Edits to a minibinder against the copper chaperone NosL

The target was the copper chaperone NosL from Cytophagales.

Target sequence: MKYPINLSIFILIFLFSCTPKPQPINYGEDGCHYCKMTIVDSRYAAEAVTSKSKVYKFDAVECLLNFINENGDTEFSLKLISPFDSEGLTSAESCVYLRTPELPSPMGEYLNGLSDHEFAEELQEKHGGEIYTWNELLKKFGSLPEMNIN

Starting binder sequence: DPKTREEYQKAYRLMKKYFDAMLKGEKPEEIEEKEKEVEEYIKNSDQPEKFKRQFEYWKKQYKKLQ

Co-folded model of the target and the binder:
Amino acid sequence: MKYPINLSIFILIFLFSCTPKPQPINYGEDGCHYCKMTIVDSRYAAEAVTSKSKVYKFDAVECLLNFINENGDTEFSLKLISPFDSEGLTSAESCVYLRTPELPSPMGEYLNGLSDHEFAEELQEKHGGEIYTWNELLKKFGSLPEMNIN
Amino acid sequence: DPKTREEYQKAYRLMKKYFDAMLKGEKPEEIEEKEKEVEEYIKNSDQPEKFKRQFEYWKKQYKKLQ
């Protein structure tokens, strides 16, 4: 009995084509889907990919959060940030978020996503502020206390 | 909060209108009019210090595009 190896390879190829994929952010060219400002600062950029493979790009973590909150019925396959401390897009869920007026963000919520959690603690010690997980931000963003800035 | 979101959206629409006018090289009088519109909206907003800092941030970033 001979089963062609080609049938197994063919099935594997089809499985790869079902996965939503992110797109790179073209700084200086791409616009934020939420606020419409040009995306210029890789320390704050973000991206969402829906289960239907639609890609939305943002200039700040707060724009991603606002977009998610306004689109509660949308299923997102990927939520990504370009962290303050590294290049490239990474999972928003894997980062921590330092909120401090000492590190201003493009949209004024002072949210800085960091992939290195120990570095985030170092920045908090240096600048002050509060560290949040992604899930804490999803629950609390719209009710975060206003920062008193002199 | 729907009121806060509407205020954000209007503030940034006005800012973008100003920055697009600058990049297109509109007349200085028209650019100045749009800047005053942004400043007046910020002054009368619920979060004037926040939007003022955001406007200065974006002025800095848009200069880098030129």
């Amino acid at each position: 009995m001979k089963y062609p190896i080609n049938l197994s390879i063919f099935i594997l190829i089809f499985l790869f084509s079902c996965t939503p994929k992110p797109q790179p952010i073209n700084y200086g060219e791409d616009g934020c889907h939420y606020c419409k400002m040009t995306i210029v600062d890789s320390r704050y950029a973000a991206e969402a990919v829906t289960s239907k493979s639609k890609v939305y790009k943002f200039d700040a973590v707060e724009c991603l959060l606002n977009f998610i909150n306004e689109n509660g019925d949308t299923e997102f396959s990927l939520k990504l940030i370009s962290p303050f401390d590294s290049e490239g897009l990474t999972s928003a869920e894997s980062c921590v978020y330092l909120r401090t007026p000492e590190l201003p963000s493009p949209m004024g919520e002072y949210l800085n996503g960091l992939s290195d959690h120990e570095f985030a603690e170092e920045l908090q010690e240096k600048h002050g502020g509060e560290i949040y997980t992604w899930n804490e931000l999803l629950k609390k963003f719209g009710s975060l206390p206003e920062m008193n800035i002199n | 909060d729907p009121k806060t979101r509407e205020e954000y959206q209007k503030a940034y629409r006005l800012m973008k209108k100003y920055f697009d006018a600058m990049l297109k090289g509109e007349k200085p009088e028209e650019i100045e009019e749009k800047e005053k519109e942004v400043e007046e909206y910020i002054k009368n907003s619920d979060q004037p210090e926040k939007f003022k800092r955001q406007f200065e941030y974006w002025k800095k970033q848009y200069k880098k595009l030129q």

All structures and binding outcomes here were computed predictions, not experimental measurements.

Variant 1. Q54Y replaced a glutamine in binder helix 3 that hydrogen-bonded to the backbone of target Ser105 and Pro106 and lay against Met107 and Gly108. The variant was expected to fall short of the incumbent, the best design so far. It could not be placed reliably on the target, perhaps because tyrosine could not reproduce glutamine's close fit to the loop backbone.

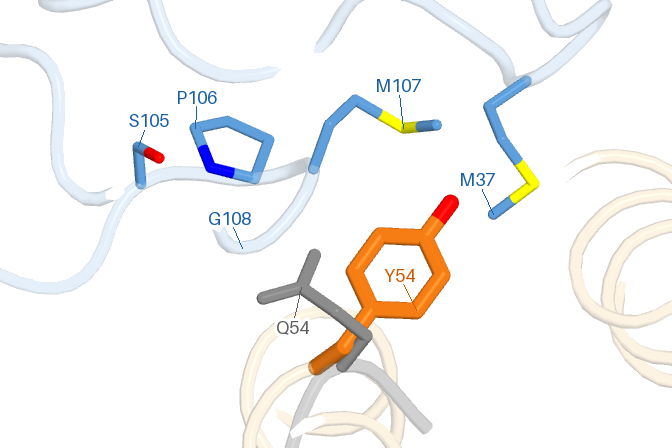
Q54Y near target Ser105, Pro106, Met107 and Gly108, with the old side chain gray, the new one orange and target residues blue. Throughout, dashed lines are the polar contacts of just the one model drawn; the text follows the consensus of the predictions, so the two can differ.

Variant 2. L65Q changed a leucine near the end of binder helix 3 that rested on target Val40. The predicted effect on binding was negative. No dependable binding geometry emerged, and a polar amide was probably a poor partner for the hydrophobic valine.

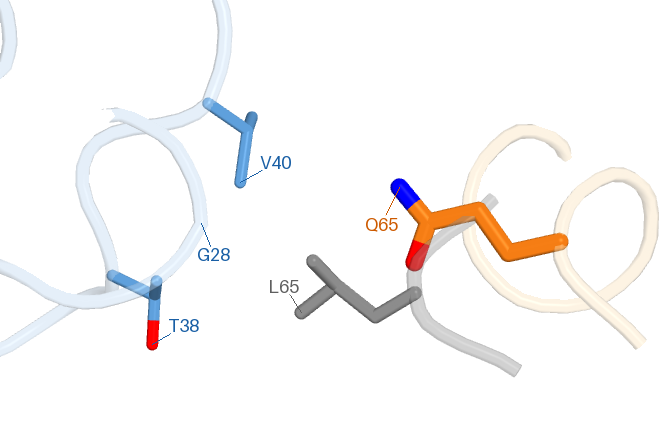
L65Q near target Gly28, Thr38 and Val40.

Variant 3. Y57L removed a tyrosine in binder helix 3 that hydrogen-bonded to target Asp41 and touched Pro106. Its computed binding was judged worse than the incumbent's. The binder's position became uncertain, plausibly because leucine offered neither a hydroxyl nor a flat ring to lay against proline.

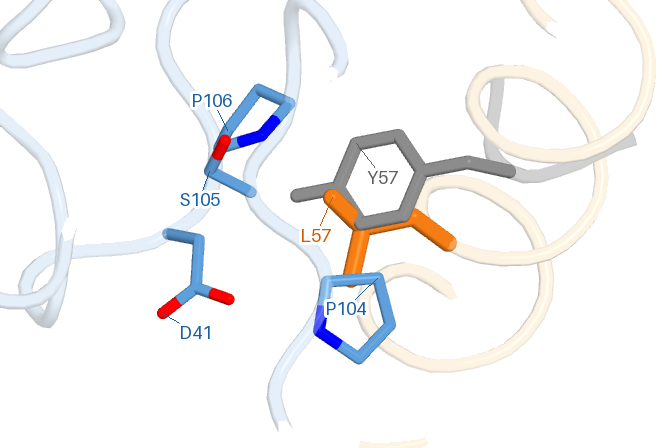
Y57L near target Asp41, Pro104, Ser105 and Pro106.

Variant 4. Y12R exchanged a tyrosine in binder helix 1 that leaned on target Met107. The change was predicted to hurt binding. The modelled complex was ill defined, suggesting that the methionine suited an aromatic neighbor better than a charged one.

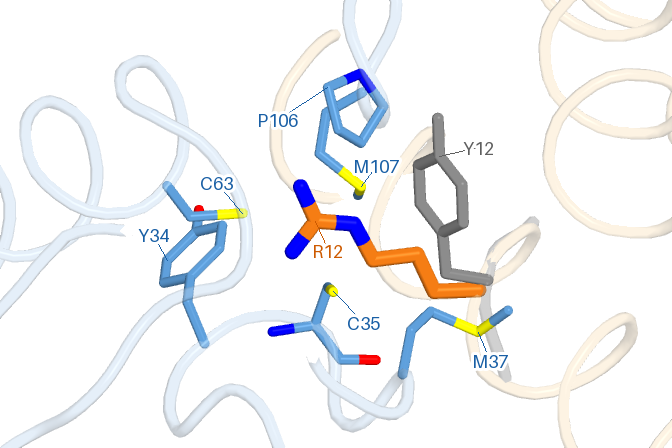
Y12R near target Cys35, Met37 and Met107.

Variant 5. Q61L altered a glutamine in binder helix 3 that contacted target Val40. The modelled complex appeared more stable than the incumbent's, and the edit was kept. Leu61 only grazed target Val40 and Asp41, so its own contacts did not explain the gain. Elsewhere, binder Tyr8 reached target Met107 and binder Tyr57 reached target Pro104, possibly through a small shift in seating.

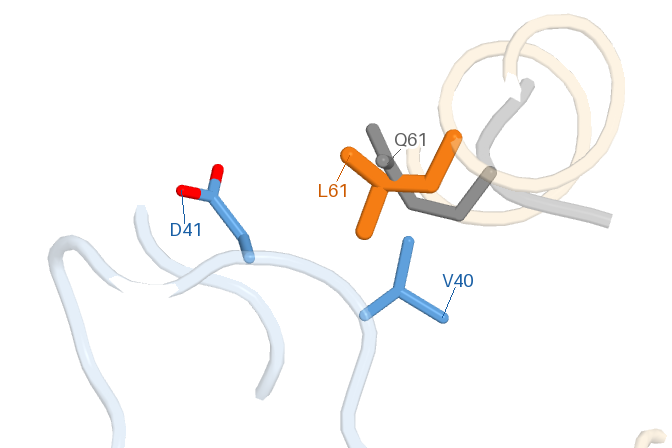
Q61L near target Val40 and Asp41.

Variant 6. K50V replaced a lysine in binder helix 3 that formed a salt bridge with target Glu109. The variant was expected to bind less well than the incumbent. Val50 made no lasting contact with the target, and binder Tyr8 left target Met107. A short, uncharged side chain presumably could neither reach nor attract the glutamate.

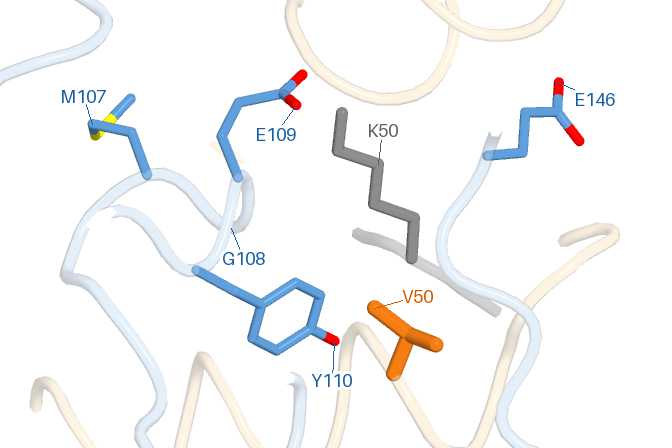
K50V near target Gly108, Glu109 and Tyr110.

Variant 7. W58H changed a tryptophan in binder helix 3 that lay against target Met37, Asp59, Pro106 and Met107 and hydrogen-bonded to the Pro106 backbone. The computed effect on binding was negative. His58 retained Met37, Pro106 and the hydrogen bond, but not Asp59 or Met107. Binder Gln54 lost its hold on target Ser105 and Gly108, and binder Tyr8 lost target Met107. The smaller, mostly neutral ring probably gave up contact without compensation.

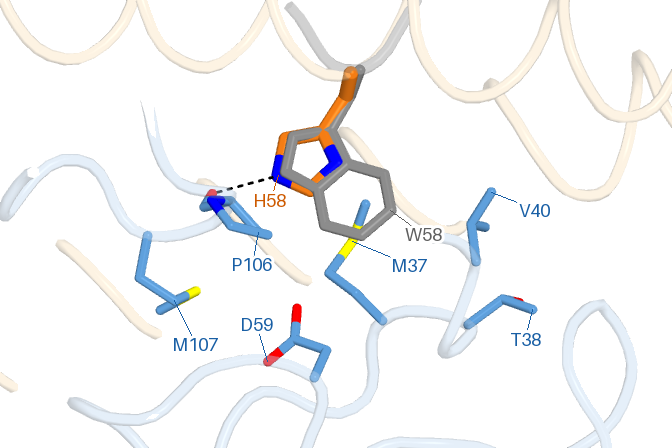
W58H near target Met37, Asp59, Pro106 and Met107.

Variant 8. R53G removed an arginine in binder helix 3 that hydrogen-bonded to target Tyr110 and touched Ile149. Predicted binding was judged worse than the incumbent's. The binder found no well-defined placement. Glycine had no side chain to make these contacts and may also have loosened the helix.

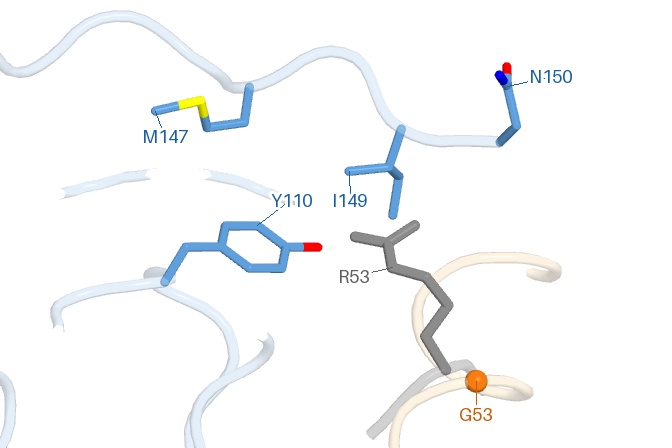
R53G near target Tyr110 and Ile149.

Variant 9. R53W put tryptophan in place of the same arginine, the partner of target Tyr110 and Ile149. The change was predicted to weaken binding. The docking was again uncertain. Bulk alone evidently did not substitute for arginine's flexible reach and hydrogen-bonding tip.

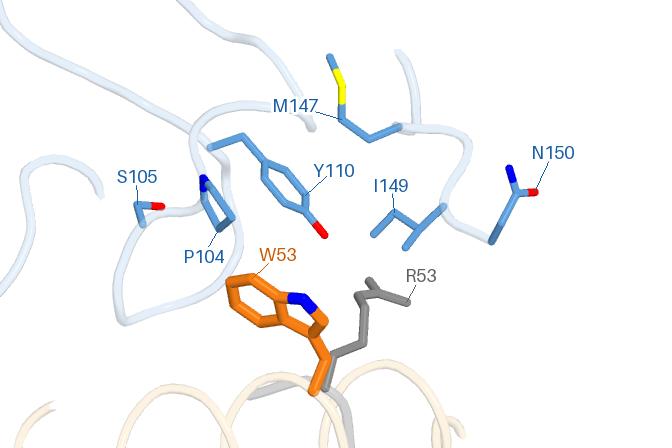
R53W near target Pro104, Tyr110 and Ile149.

Variant 10. Y57K exchanged the binder tyrosine that by then lay along target Pro104, Ser105 and Pro106. The modelled complex appeared far less stable than the incumbent's. No reliable arrangement was found. Together with Y57L, this suggested that the proline-rich stretch favored an aromatic face over an aliphatic or charged chain.

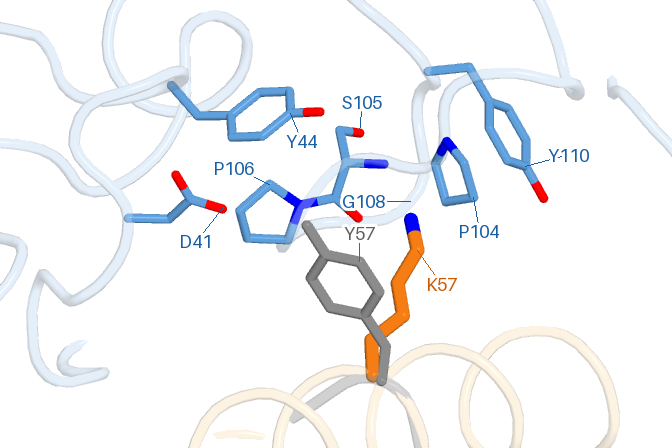
Y57K near target Asp41, Pro104, Ser105 and Pro106.

Variant 11. L65V shortened the binder leucine that now touched target Gly28 and Val40. The variant was expected to fall short of the incumbent. Its placement was unresolved. Valine remained hydrophobic but probably reached too little of the surface, and it is also less suited to a helix.

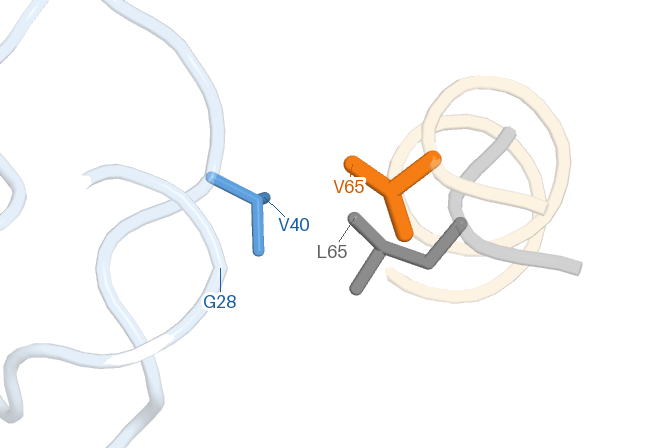
L65V near target Gly28 and Val40.

Variant 12. L65F put phenylalanine in place of that leucine, beside target Gly28 and Val40. The predicted effect on binding was strongly positive, and the variant became the incumbent. Phe65 kept both contacts and added target Tyr27, its broad ring probably covering this patch more fully. In binder helix 1, Lys16 gained a hydrogen bond to the target Lys36 backbone, while Asp20 hydrogen-bonded to target Thr38 and Leu23 settled against it. Binder Arg5 lost its salt bridge to target Glu70, and binder Tyr8 and Tyr12 left target Met107 and Met37, respectively.

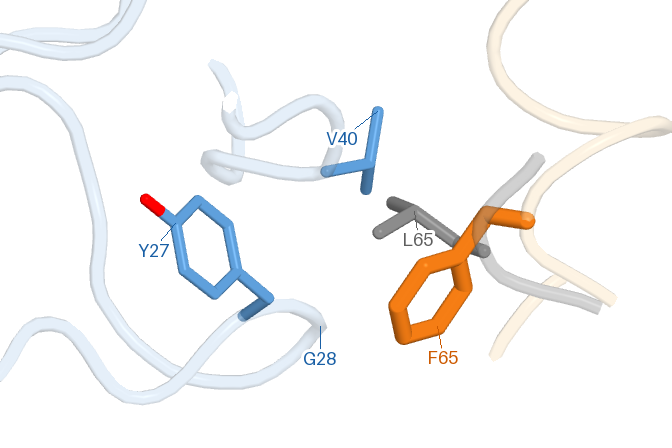
L65F near target Tyr27, Gly28 and Val40.

Variant 13. W58K replaced the binder tryptophan that contacted target Met37, Pro106 and Met107 and hydrogen-bonded to the Pro106 backbone. Computed binding was judged better than the incumbent's, and the edit was carried forward. Lys58 still lay against Met37 and Pro106 and formed a salt bridge with target Asp59, which histidine had not done. That pairing probably outweighed the loss of the ring. Binder Tyr12 gained target Cys35 and Met37, and binder Met15 also reached Met37. Hydrogen bonds from binder Lys16, Asp20 and Gln54 to target Lys36, Thr38 and Pro106, respectively, were lost.

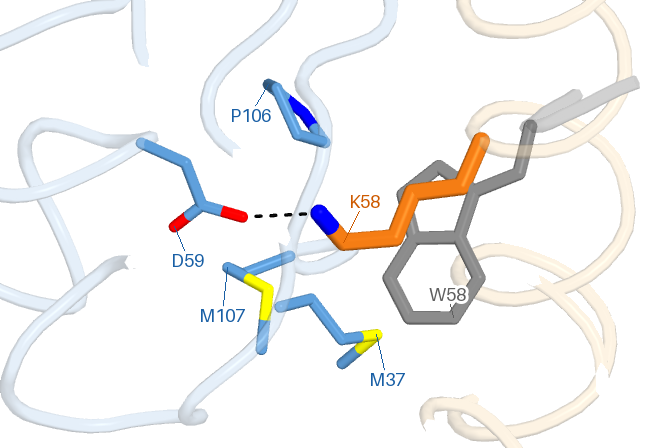
W58K near target Met37, Asp59, Pro106 and Met107.

Variant 14. K16R changed a lysine in binder helix 1 that rested against target Lys36. The change was predicted to hurt binding severely. The complex had no dependable geometry. The charge was conserved and the contacts did not explain so large an effect, although arginine's broader tip may have fitted poorly.

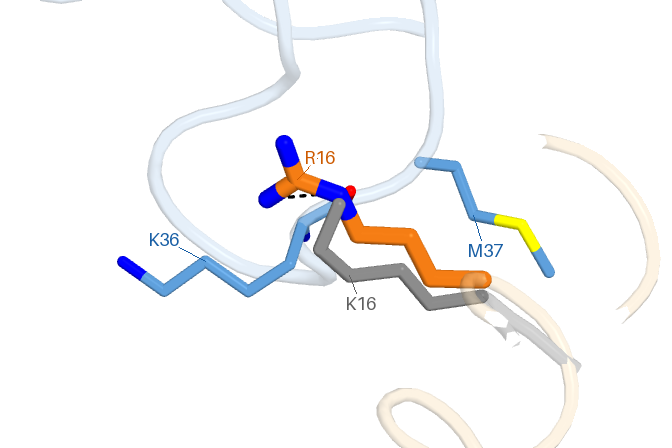
K16R near target Lys36 and Met37.

Variant 15. Q54M exchanged the binder glutamine that now touched target Met107 and hydrogen-bonded to its backbone. The modelled complex appeared far less stable than the incumbent's. The binder could not be positioned with certainty. Methionine was similar in size, so this result, like Q54Y, pointed to a need for the amide and its backbone hydrogen bonding.

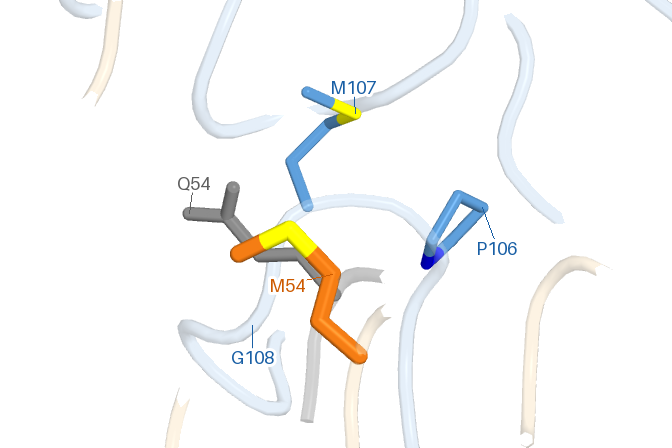
Q54M near target Pro106, Met107 and Gly108.

Variant 16. L61V shortened the binder leucine that had come to sit against target Asp41, Tyr44 and Pro106. The variant was expected to fall far short of the incumbent. Val61 only brushed target Val40, Asp41 and Arg43, and was probably too short to fill the space leucine had occupied. Binder Tyr57 switched its hydrogen bond from target Tyr44 to Asp41. Binder Lys64 no longer lay near the like-charged target Arg43, but any relief was evidently insufficient.

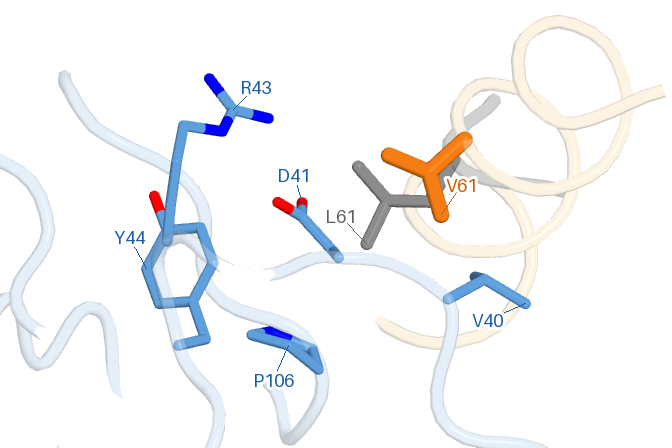
L61V near target Val40, Asp41, Arg43, Tyr44 and Pro106.

Variant 17. F65L restored leucine where the binder phenylalanine covered target Tyr27, Gly28 and Val40. The predicted effect on binding was strongly negative. No trustworthy placement remained, supporting the inference that the ring, with its reach to Tyr27, anchored this end of the helix.

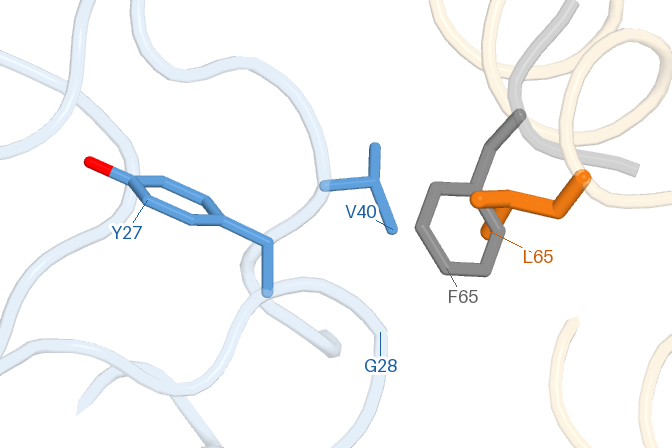
F65L near target Tyr27, Gly28 and Val40.

Variant 18. F65N put asparagine in place of the same phenylalanine on target Tyr27, Gly28 and Val40. Computed binding was judged far worse than the incumbent's. The binding mode was unresolved. As with glutamine earlier, a polar amide seemed ill matched to this largely nonpolar patch.

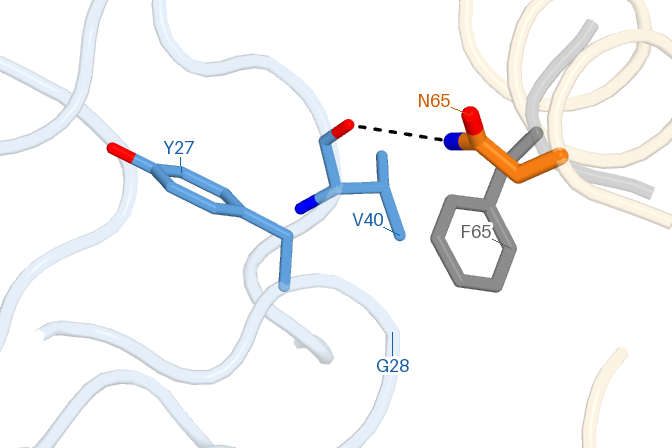
F65N near target Tyr27, Gly28 and Val40.

The best design overall was variant 13, carrying Q61L, L65F and W58K. It was predicted to bind far better than the starting design, with a confidently modelled interface.

Final binder sequence: DPKTREEYQKAYRLMKKYFDAMLKGEKPEEIEEKEKEVEEYIKNSDQPEKFKRQFEYKKKLYKKFQ

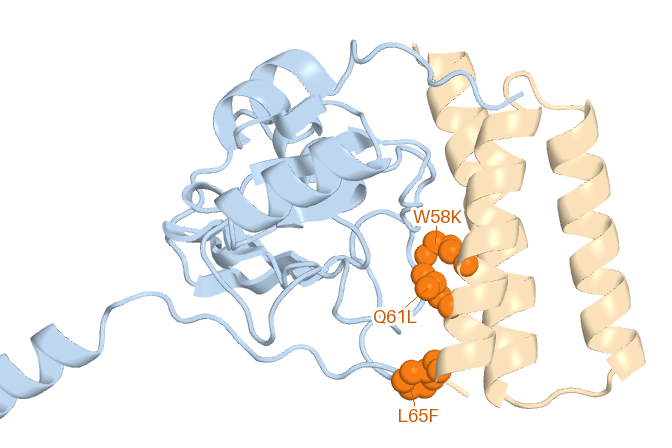
The whole final complex, with the target pale blue, the binder pale orange and the side chains that differ from the start shown as orange spheres.

The predictions favored a binder whose helix 3 carried most of the interface against the target's loops. They preferred an aromatic ring at binder position 65 over target Tyr27, Gly28 and Val40, and another at 57 along target Tyr44, Pro104 and Ser105. Position 61 favored leucine, long enough to reach target Tyr44 and Pro106. Lysines at 50 and 58 paired with target Glu109 and Asp59, while binder Arg53 and Gln54 supplied hydrogen bonds to target Tyr110 and the backbone of Gly108 and Met107.

On helix 1, the predictions favored keeping Tyr12 against target Cys35, Met37 and Met107, and Lys16 against target Lys36. Binder Met15 and Phe19 also covered target Met37, binder Leu23 and Tyr62 met target Thr38, and binder Arg5 paired with target Glu70, though none of these binder positions was varied.

The predictions disfavored smaller or polar residues at 65, valine at 50 or 61, histidine at 58, loss of the rings at 12 and 57, and every replacement tried for Arg53 and Gln54. Even conservative exchanges such as K16R and L61V carried large predicted penalties, so side-chain length and shape appeared to matter alongside charge and hydrophobicity.